# Shaping a nanobody against a LysM domain protein

The target is a LysM peptidoglycan-binding domain-containing protein from Oceanithermus sp., possibly just one domain of it. The binder is a 126-residue nanobody, numbered sequentially along its chain. All structures and binding changes here are computed predictions, not laboratory observations.

Target sequence: MKTFALGVLLVLGGALAGSYRVQPGDTLWRIAVSHDVDLTVLLLLNPEAAGGLKAGTELRLPERHRVAKGETLWRIARRYGTDVATLKRLNGLQSDALAVGQELWVPPAPAASASLCRPLRRFR

Starting nanobody: QVQLQESGGGLVQAGGSLRLSCAASERTSSISLMGWFRQGPGKEREFAAAILSIGDMTYYADSVKGRFTISRDNDKNTVYLQMNSLKPDDTAVYYCAADKDLRNVNVRRPENYDYWGQGTQVTVSS

Co-folded model of the target and the binder:
């Protein structure tokens, strides 16, 4: 029986964009829980990690995107430097149809673009 | 509780092919990870191949890469291991294994699989 204590690790809203450097003793499960990301999506972004997680490796962390009125998968893909096929795989989508307010997992922005991203910080 | 049953083992000449089957008691689309391990005479059980349900991502031991292919048929609740270009060193008992929740993700480690079949013997003659 595999048991994990529910709710022990909470990731505050506004999780860091980009990547995570694997620490000694990390598991993909713990990383996913601590960053409030879906383990399956984390694996899809980092397929080599399922074969063994190595300390010092950079993992790509998925981000959440809420679909705005008029957005298409194509526009969202361009915004995040990816393609429609990748977005569909990450989210289990069967078609290109989107609903306003739908949340999607998206890959992190490329490192060059990340200069405009801020790390997690307090606003209060 | 997942029940797994292997079939398709047997005696084959070196260079030949066999296809192993692993039938699952639950829908294979709901089983997160399925894999094949093998144990040769006097050896530890070792990883051969695995498939994740999401994205049908596949993983292979270096010793079998390019010769073995793992695949899934969700209509038959079965995972297959197609073994080509067999060598005497491939002689082993082959075990099907499964895990439902992926909480301990390293597909190569047998301790990360909760469910196991009884095994099927593959013997490759020279």
């Amino acid at each position: 029986m595999k048991t994990f204590a529910l709710g022990v690790l909470l990731v505050l809203g506004g999780a860091l964009a980009g990547s995570y450097r694997v620490q000694p003793g990390d598991t993909l499960w713990r990383i996913a829980v601590s960053h409030d990301v879906d383990l399956t999506v984390l694996l899809l972004l980092n397929p080599e990690a399922a074969g063994g997680l190595k300390a010092g490796t950079e993992l790509r962390l998925p981000e959440r995107h809420r679909v705005a009125k008029g957005e298409t998968l194509w526009r969202i893909a361009r915004r995040y430097g990816t393609d429609v096929a990748t977005l569909k795989r990450l989210n289990g989508l069967q078609s290109d149809a989107l609903a306003v307010g739908q949340e999607l997992w998206v890959p992190p922005a490329p490192a060059a673009s990340a200069s405009l991203c801020r790390p997690l910080r307090r606003f209060r | 509780q997942v029940q797994l049953q292997e079939s398709g083992g047997g005696l084959v000449q070196a260079g030949g092919s066999l296809r192993l089957s692993c039938a699952a008691s639950e829908r294979t689309s709901s089983i997160s990870l399925m894999g094949w391990f093998r144990q040769g005479p006097g050896k530890e059980r070792e990883f051969a191949a695995a498939i994740l349900s999401i994205g049908d991502m596949t993983y292979y031991a270096d010793s079998v890469k390019g010769r073995f292919t793992i695949s899934r048929d969700n209509d038959k609740n079965t995972v297959y291991l197609q073994m080509n270009s067999l060598k005497p060193d491939d002689t082993a008992v082959y075990y099907c294994a499964a895990d439902k929740d992926l909480r301990n993700v390293n597909v190569r480690r047998p301790e990360n699989y909760d469910y196991w079949g009884q095994g099927t013997q593959v013997t490759v003659s020279s």

The starting design sits on a largely helical, hydrophobic patch. From CDR2, Ile54 and Met57 cover target Thr40, Leu43, Leu44 and Pro47, while Tyr59 rests on target Ala50 and hydrogen-bonds to the backbone of Pro47. From CDR3, Arg103 lies against target Trp29, and Val105 nestles among target Leu28, Leu39, Leu43 and Ala50. Val107 and Arg108 hydrogen-bond to the target backbone at Ala50 and Gly51, respectively.

Each variant is compared with its parent, the best design up to that point.

## Gly55Tyr

What happens when CDR2's Gly55 becomes tyrosine? The variant ranks about level with the parent, which is kept. Glycine only grazes target Leu44, whereas tyrosine lies against Leu44 and Arg89 and hydrogen-bonds to the Arg89 backbone. Meanwhile, binder Met57 loses contact with target Leu43, which may offset the additions.

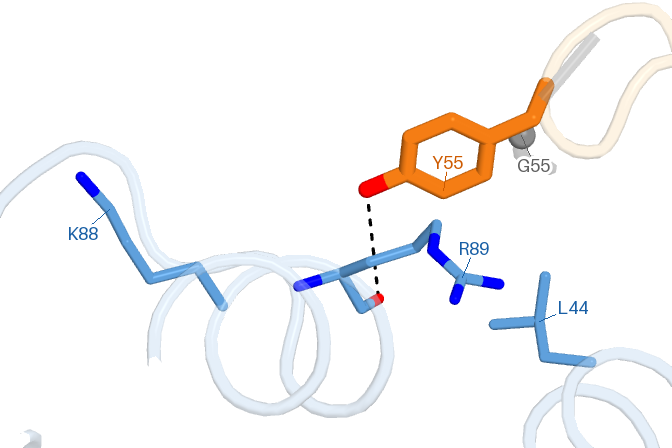
Gly55Tyr near target Leu44, Lys88 and Arg89, with the old side chain in gray, the new one in orange and target residues in blue. Each close-up shows one of several predicted models, with close polar atoms joined by dashes; the text follows the consensus of the predictions, so the two can differ.

## Val107Leu

How does Val107Leu in CDR3 fare? It ranks lower. Valine sits against target Ala50, and their backbones share a hydrogen bond. With leucine, the complex cannot be placed reliably. A longer side chain may be hard to fit where two backbones approach so closely.

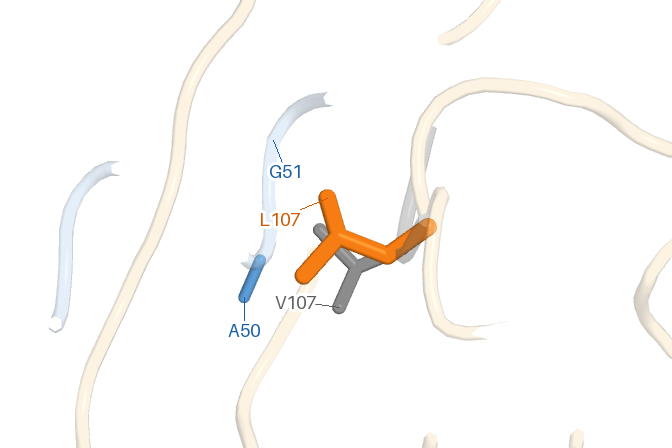
Val107Leu beside target Ala50 and Gly51.

## Gly55Thr/Asn106Val

What comes of pairing Gly55Thr in CDR2 with Asn106Val in CDR3? Predicted affinity decreases sharply. In the parent, Gly55 brushes target Leu44, and Asn106 skims target Ala50, Gly51 and Gly52. The variant has no dependable pose. Both new residues branch close to the backbone and could strain their loops, but their effects cannot be separated.

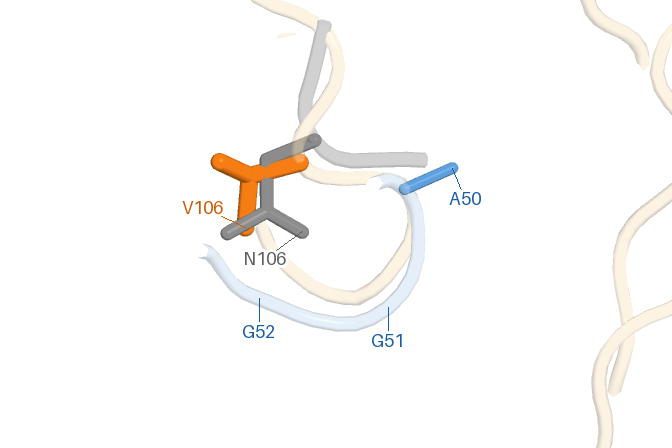
Asn106Val near target Ala50, Gly51 and Gly52.

## Leu52Ile/Asp101Met

And Leu52Ile in CDR2 together with Asp101Met in CDR3? This pair ranks lower. Binder Leu52 lightly touches target Leu43 and Ala50, and Asp101 has no lasting contact with the target. The variant's placement is uncertain, so contacts cannot show whether the shifted branch or the lost charge is responsible.

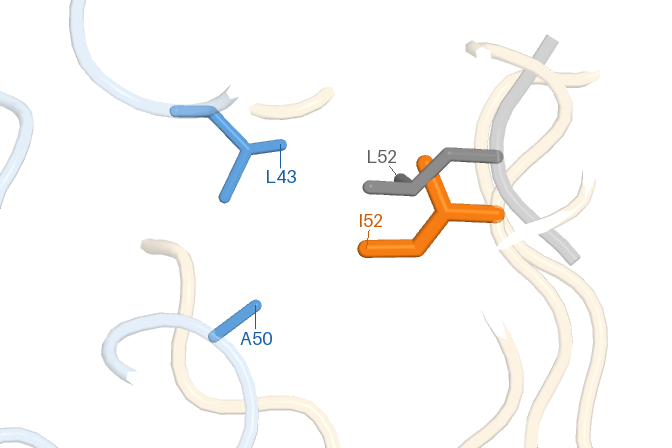
Leu52Ile near target Leu43 and Ala50.

## Arg103Gly

What if Arg103 in CDR3 loses its side chain to become glycine? Predicted affinity is essentially unchanged, and the parent stays. Arginine lies against target Trp29, which glycine hardly reaches. Although arginine often pairs well with aromatic rings, this contact seems to contribute little overall.

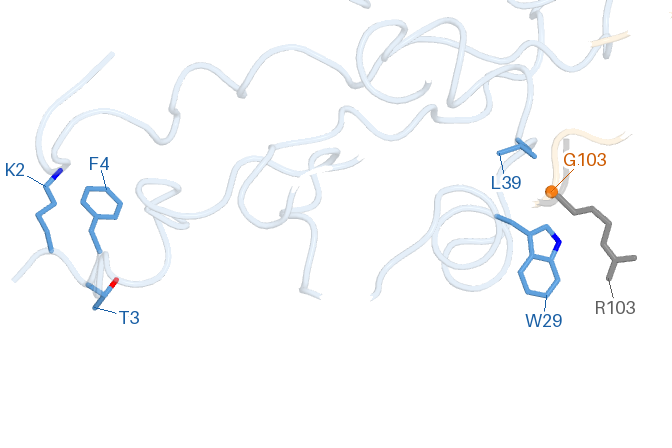
Arg103Gly with target residues including Trp29 and Leu39.

## Ile54Val/Tyr59Leu

How does CDR2 respond to Ile54Val/Tyr59Leu? The variant ranks about the same and is not carried forward. Valine keeps isoleucine's contacts with target Thr40 and Leu44. Leucine still rests on target Ala50 but cannot make tyrosine's hydrogen bond to Pro47. That bond appears dispensable in this combination, though one mutation could be masking the other.

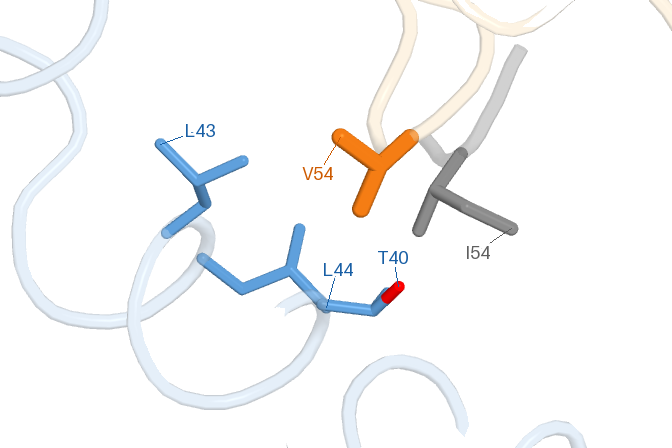
Ile54Val against target Thr40, Leu43 and Leu44.

## Gly55Asn

What does Gly55Asn do on its own? Predicted affinity decreases. The parent's glycine is just within reach of target Leu44, and the asparagine variant yields no trustworthy pose. Size alone is an unlikely cause, since tyrosine is tolerated here. A small polar amide may simply be a poor neighbor for the target's leucine.

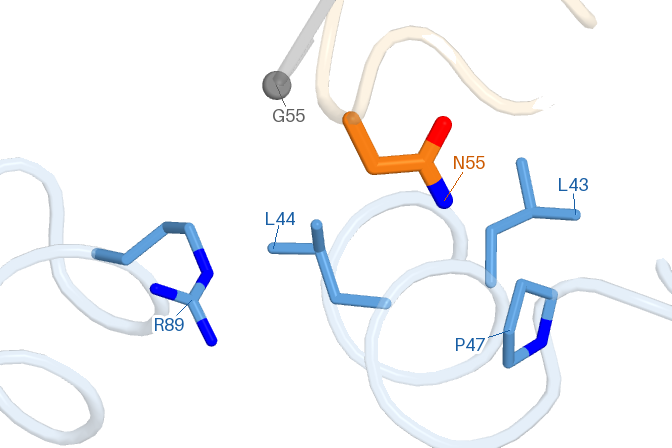
Gly55Asn near target Leu43, Leu44, Pro47 and Arg89.

## Met57Phe

Where does Met57Phe in CDR2 leave the design? It ranks higher and becomes the new parent. Methionine touches target Leu43, Leu44 and Pro47, while phenylalanine keeps Leu44 and Pro47. The gain may come from the quality of the fit: a flat, rigid ring suits proline and leucine surfaces and has less flexibility to lose on binding.

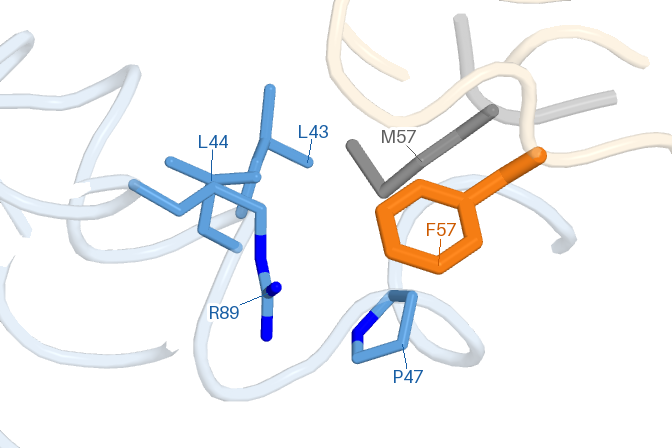
Met57Phe with target Leu43, Leu44, Pro47 and Arg89.

## Asn106Trp

What follows from Asn106Trp in CDR3? The variant ranks far lower. Asparagine makes glancing contact with target Ala50, Gly51 and Gly52, and with tryptophan no convincing pose emerges. This stretch of the target is mostly backbone, so it plausibly offers no pocket for a large ring.

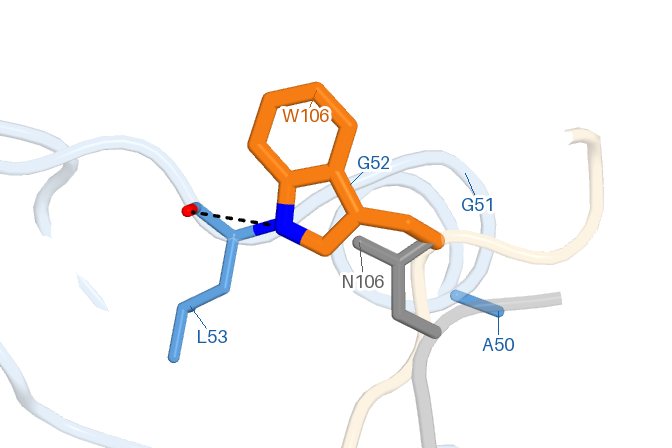
Asn106Trp beside target Ala50, Gly51, Gly52 and Leu53.

## Val105Ile

How does Val105Ile in CDR3 compare? Predicted affinity increases, and this variant takes over as parent. Valine contacts target Leu28, Leu43 and Ala50. Isoleucine holds only Ala50 steadily, but binder Leu52 now settles against target Leu43. The extra carbon may help neighboring hydrophobic groups fit together, though the contacts only partly explain the gain.

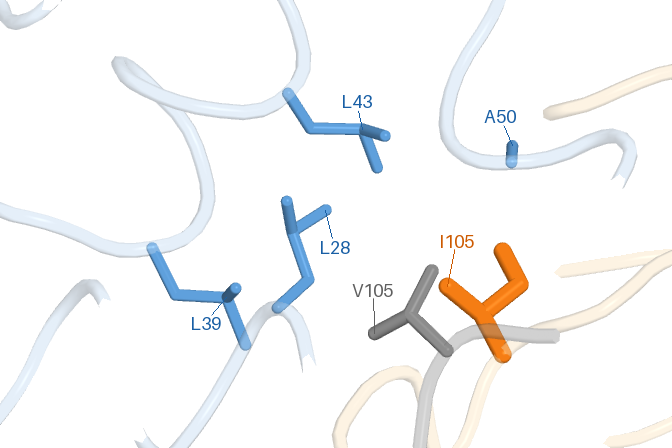
Val105Ile among target Leu28, Leu39, Leu43 and Ala50.

## Tyr59Asn

What is the effect of Tyr59Asn in CDR2? Predicted affinity decreases steeply. The parent's tyrosine spans target Pro47, Ala50 and Gly51 and hydrogen-bonds to the Pro47 backbone. The asparagine variant cannot be positioned with confidence. Since leucine is tolerated here alongside Ile54Val, the loss of hydrophobic bulk probably matters more than the loss of the bond.

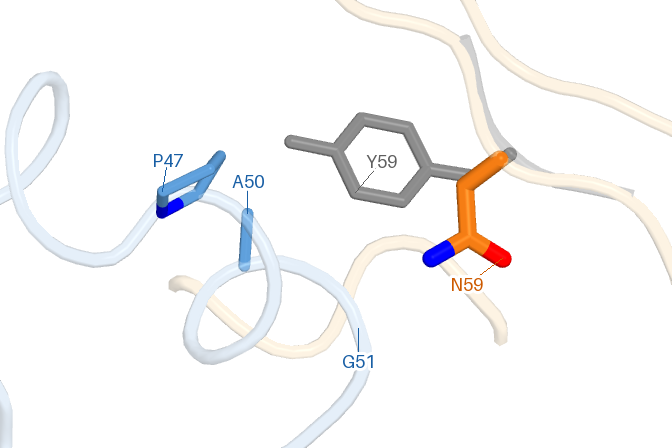
Tyr59Asn, with the variant laid onto the parent's pose, near target Pro47, Ala50 and Gly51.

## Arg103Leu

How does the design take Arg103Leu? It ranks lower. Leucine lies against target Trp29 just as arginine does, and binder Ile105 gains contacts with target Leu28 and Leu43. These contacts do not explain the decline. Nor is the missing charge an obvious cause, because glycine makes little difference here in the starting design.

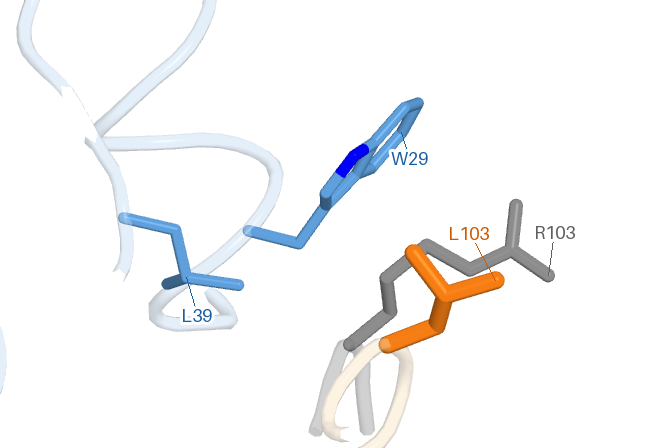
Arg103Leu near target Trp29 and Leu39.

## Arg109Glu

What about reversing a CDR3 charge with Arg109Glu? Predicted affinity decreases. Neither residue stays in contact with the target, yet binder Leu52 loses its hold on target Leu43. The effect is presumably indirect, through loop shape or longer-range electrostatics.

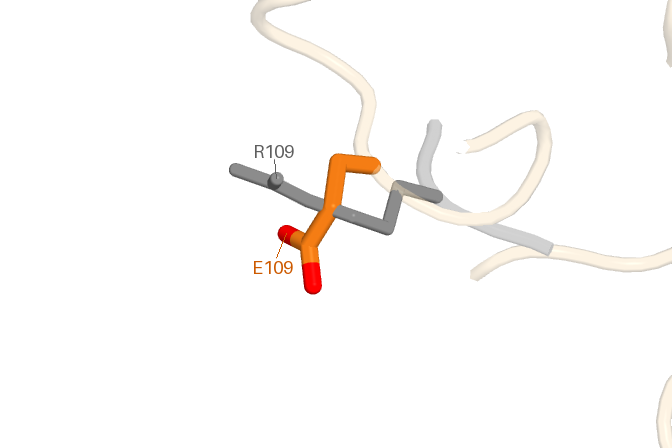
Arg109Glu, with no target residue close enough to be drawn.

## Ile54Phe/Arg103Thr

What results from Ile54Phe with Arg103Thr? The pair ranks far below the parent. Phenylalanine adds target Leu44 to isoleucine's contacts with Thr40 and Leu43. Threonine only brushes target Trp29, arginine's partner, and Leu39. Binder Ile105 picks up target Leu28 and Leu43, but binder Leu52 and Phe57 lose target Leu43 and Leu44, respectively. The new ring may crowd its CDR2 neighbors, although neither mutation can be blamed alone.

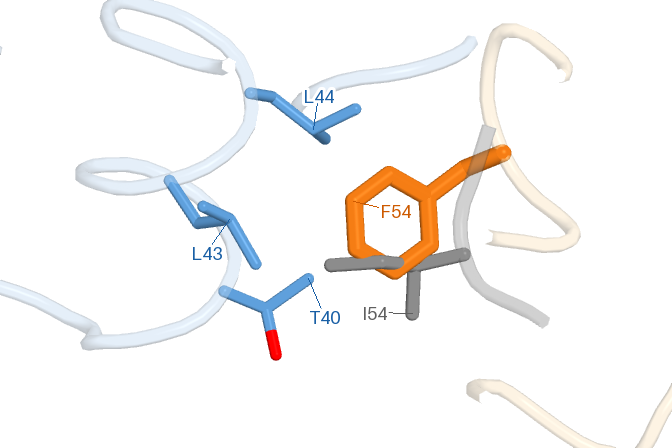
Ile54Phe against target Thr40, Leu43 and Leu44.

## Asn104Pro

How does Asn104Pro in CDR3 turn out? This variant ranks lower. Asparagine grazes target Thr27, and proline makes no stable contact. So faint a touch seems a small loss. More likely, proline's constrained backbone disturbs the loop next to binder Ile105.

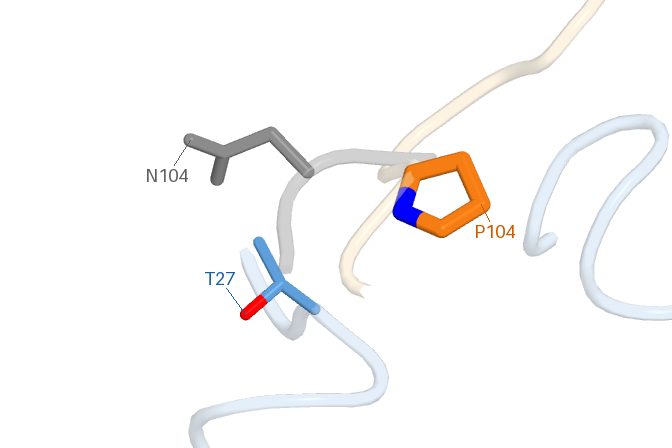
Asn104Pro near target Thr27.

## Asn106Val/Arg108Leu

What happens with Asn106Val/Arg108Leu in CDR3? Predicted affinity decreases greatly, and the pose becomes unreliable. In the parent, Asn106 skims target Ala50, Gly51 and Gly52, while Arg108 hydrogen-bonds to the Gly51 backbone. Neither new side chain can make hydrogen bonds, a likely drawback beside exposed backbone. Both variants containing Asn106Val fall far, but each carries a second mutation.

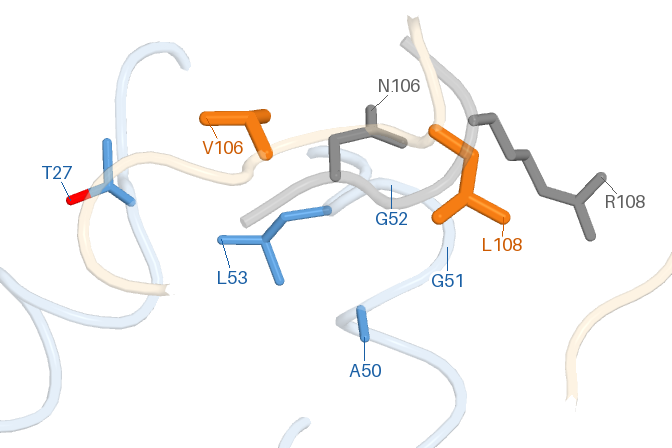
Asn106Val/Arg108Leu, with the variant laid onto the parent's pose, near target Thr27 and Ala50 through Leu53.

## Ile54Leu

What does exchanging isomers through Ile54Leu do? The variant ranks much lower. Isoleucine contacts target Thr40 and Leu43, whereas leucine contacts Thr40 and Leu44. With size and hydrophobicity nearly the same, shape is the likely cause. This site may prefer a side chain that branches at its first carbon, as isoleucine and valine do.

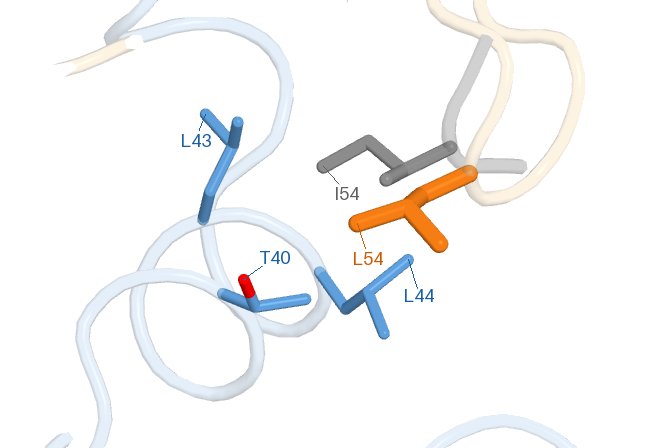
Ile54Leu against target Thr40, Leu43 and Leu44.

## Leu33Ile/Ile54Val

How does Leu33Ile in CDR1 fare with Ile54Val in CDR2? Predicted affinity increases, and both mutations are kept. Valine keeps isoleucine's contacts with target Thr40 and Leu43 and adds Leu44, perhaps because a smaller side chain sits closer. Binder position 33 has no steady target contact before or after, so any effect there is probably indirect. Neither mutation is tested alone, so the credit belongs to the pair.

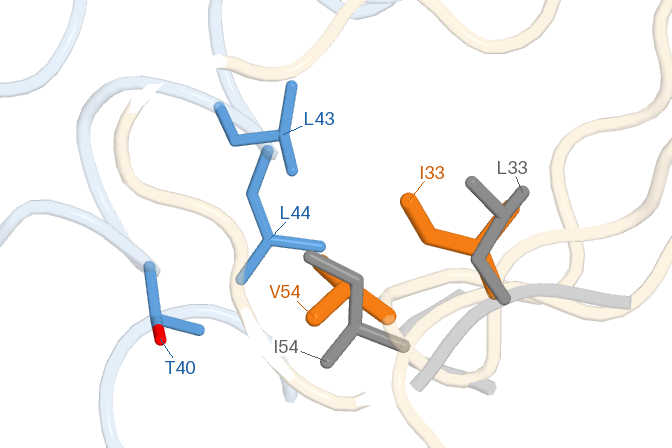
Ile54Val and Leu33Ile, with target Thr40, Leu43 and Leu44.

## The resulting design

The best design carries Leu33Ile/Ile54Val/Met57Phe/Val105Ile. It ranks far higher than the start, and its interface is predicted with moderate confidence.

Final nanobody: QVQLQESGGGLVQAGGSLRLSCAASERTSSISIMGWFRQGPGKEREFAAAILSVGDFTYYADSVKGRFTISRDNDKNTVYLQMNSLKPDDTAVYYCAADKDLRNINVRRPENYDYWGQGTQVTVSS

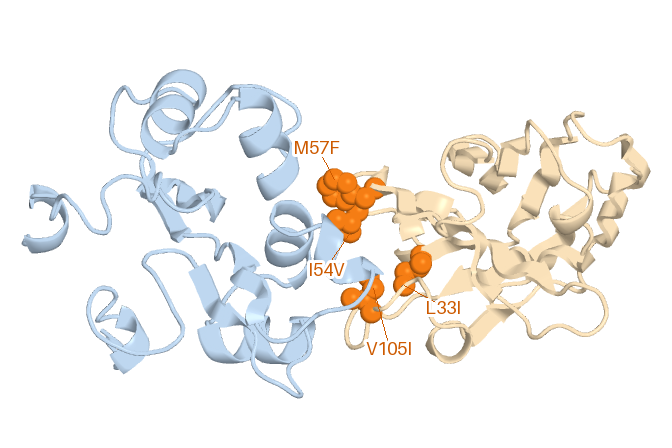
The whole final complex, with the target in pale blue, the binder in pale orange and side chains that differ from the start as orange spheres.

## What this target wants

The predictions favor closely fitted hydrophobic side chains over target Thr40, Leu43, Leu44, Pro47 and Ala50. In the binder, that means a compact, early-branching residue at 54, phenylalanine at 57 and isoleucine at 105, with Leu52 and Leu102 also covering target Leu43. Position 59 appears to need hydrophobic bulk, which tyrosine supplies along with a hydrogen bond.

Along target Ala50, Gly51 and Gly52, the predictions favor keeping binder Asn106, Val107 and Arg108, preserving the hydrogen bonds to the target backbone. The contact between binder Arg103 and target Trp29 seems less important.

They disfavor leucine at binder positions 54, 103 and 107, asparagine at 55 and 59, proline at 104, tryptophan at 106 and glutamate at 109. Phenylalanine at 54 and valine at 106 are suspect, though seen only in pairs. Throughout, a well-matched shape appears to count for more than added bulk or extra contacts.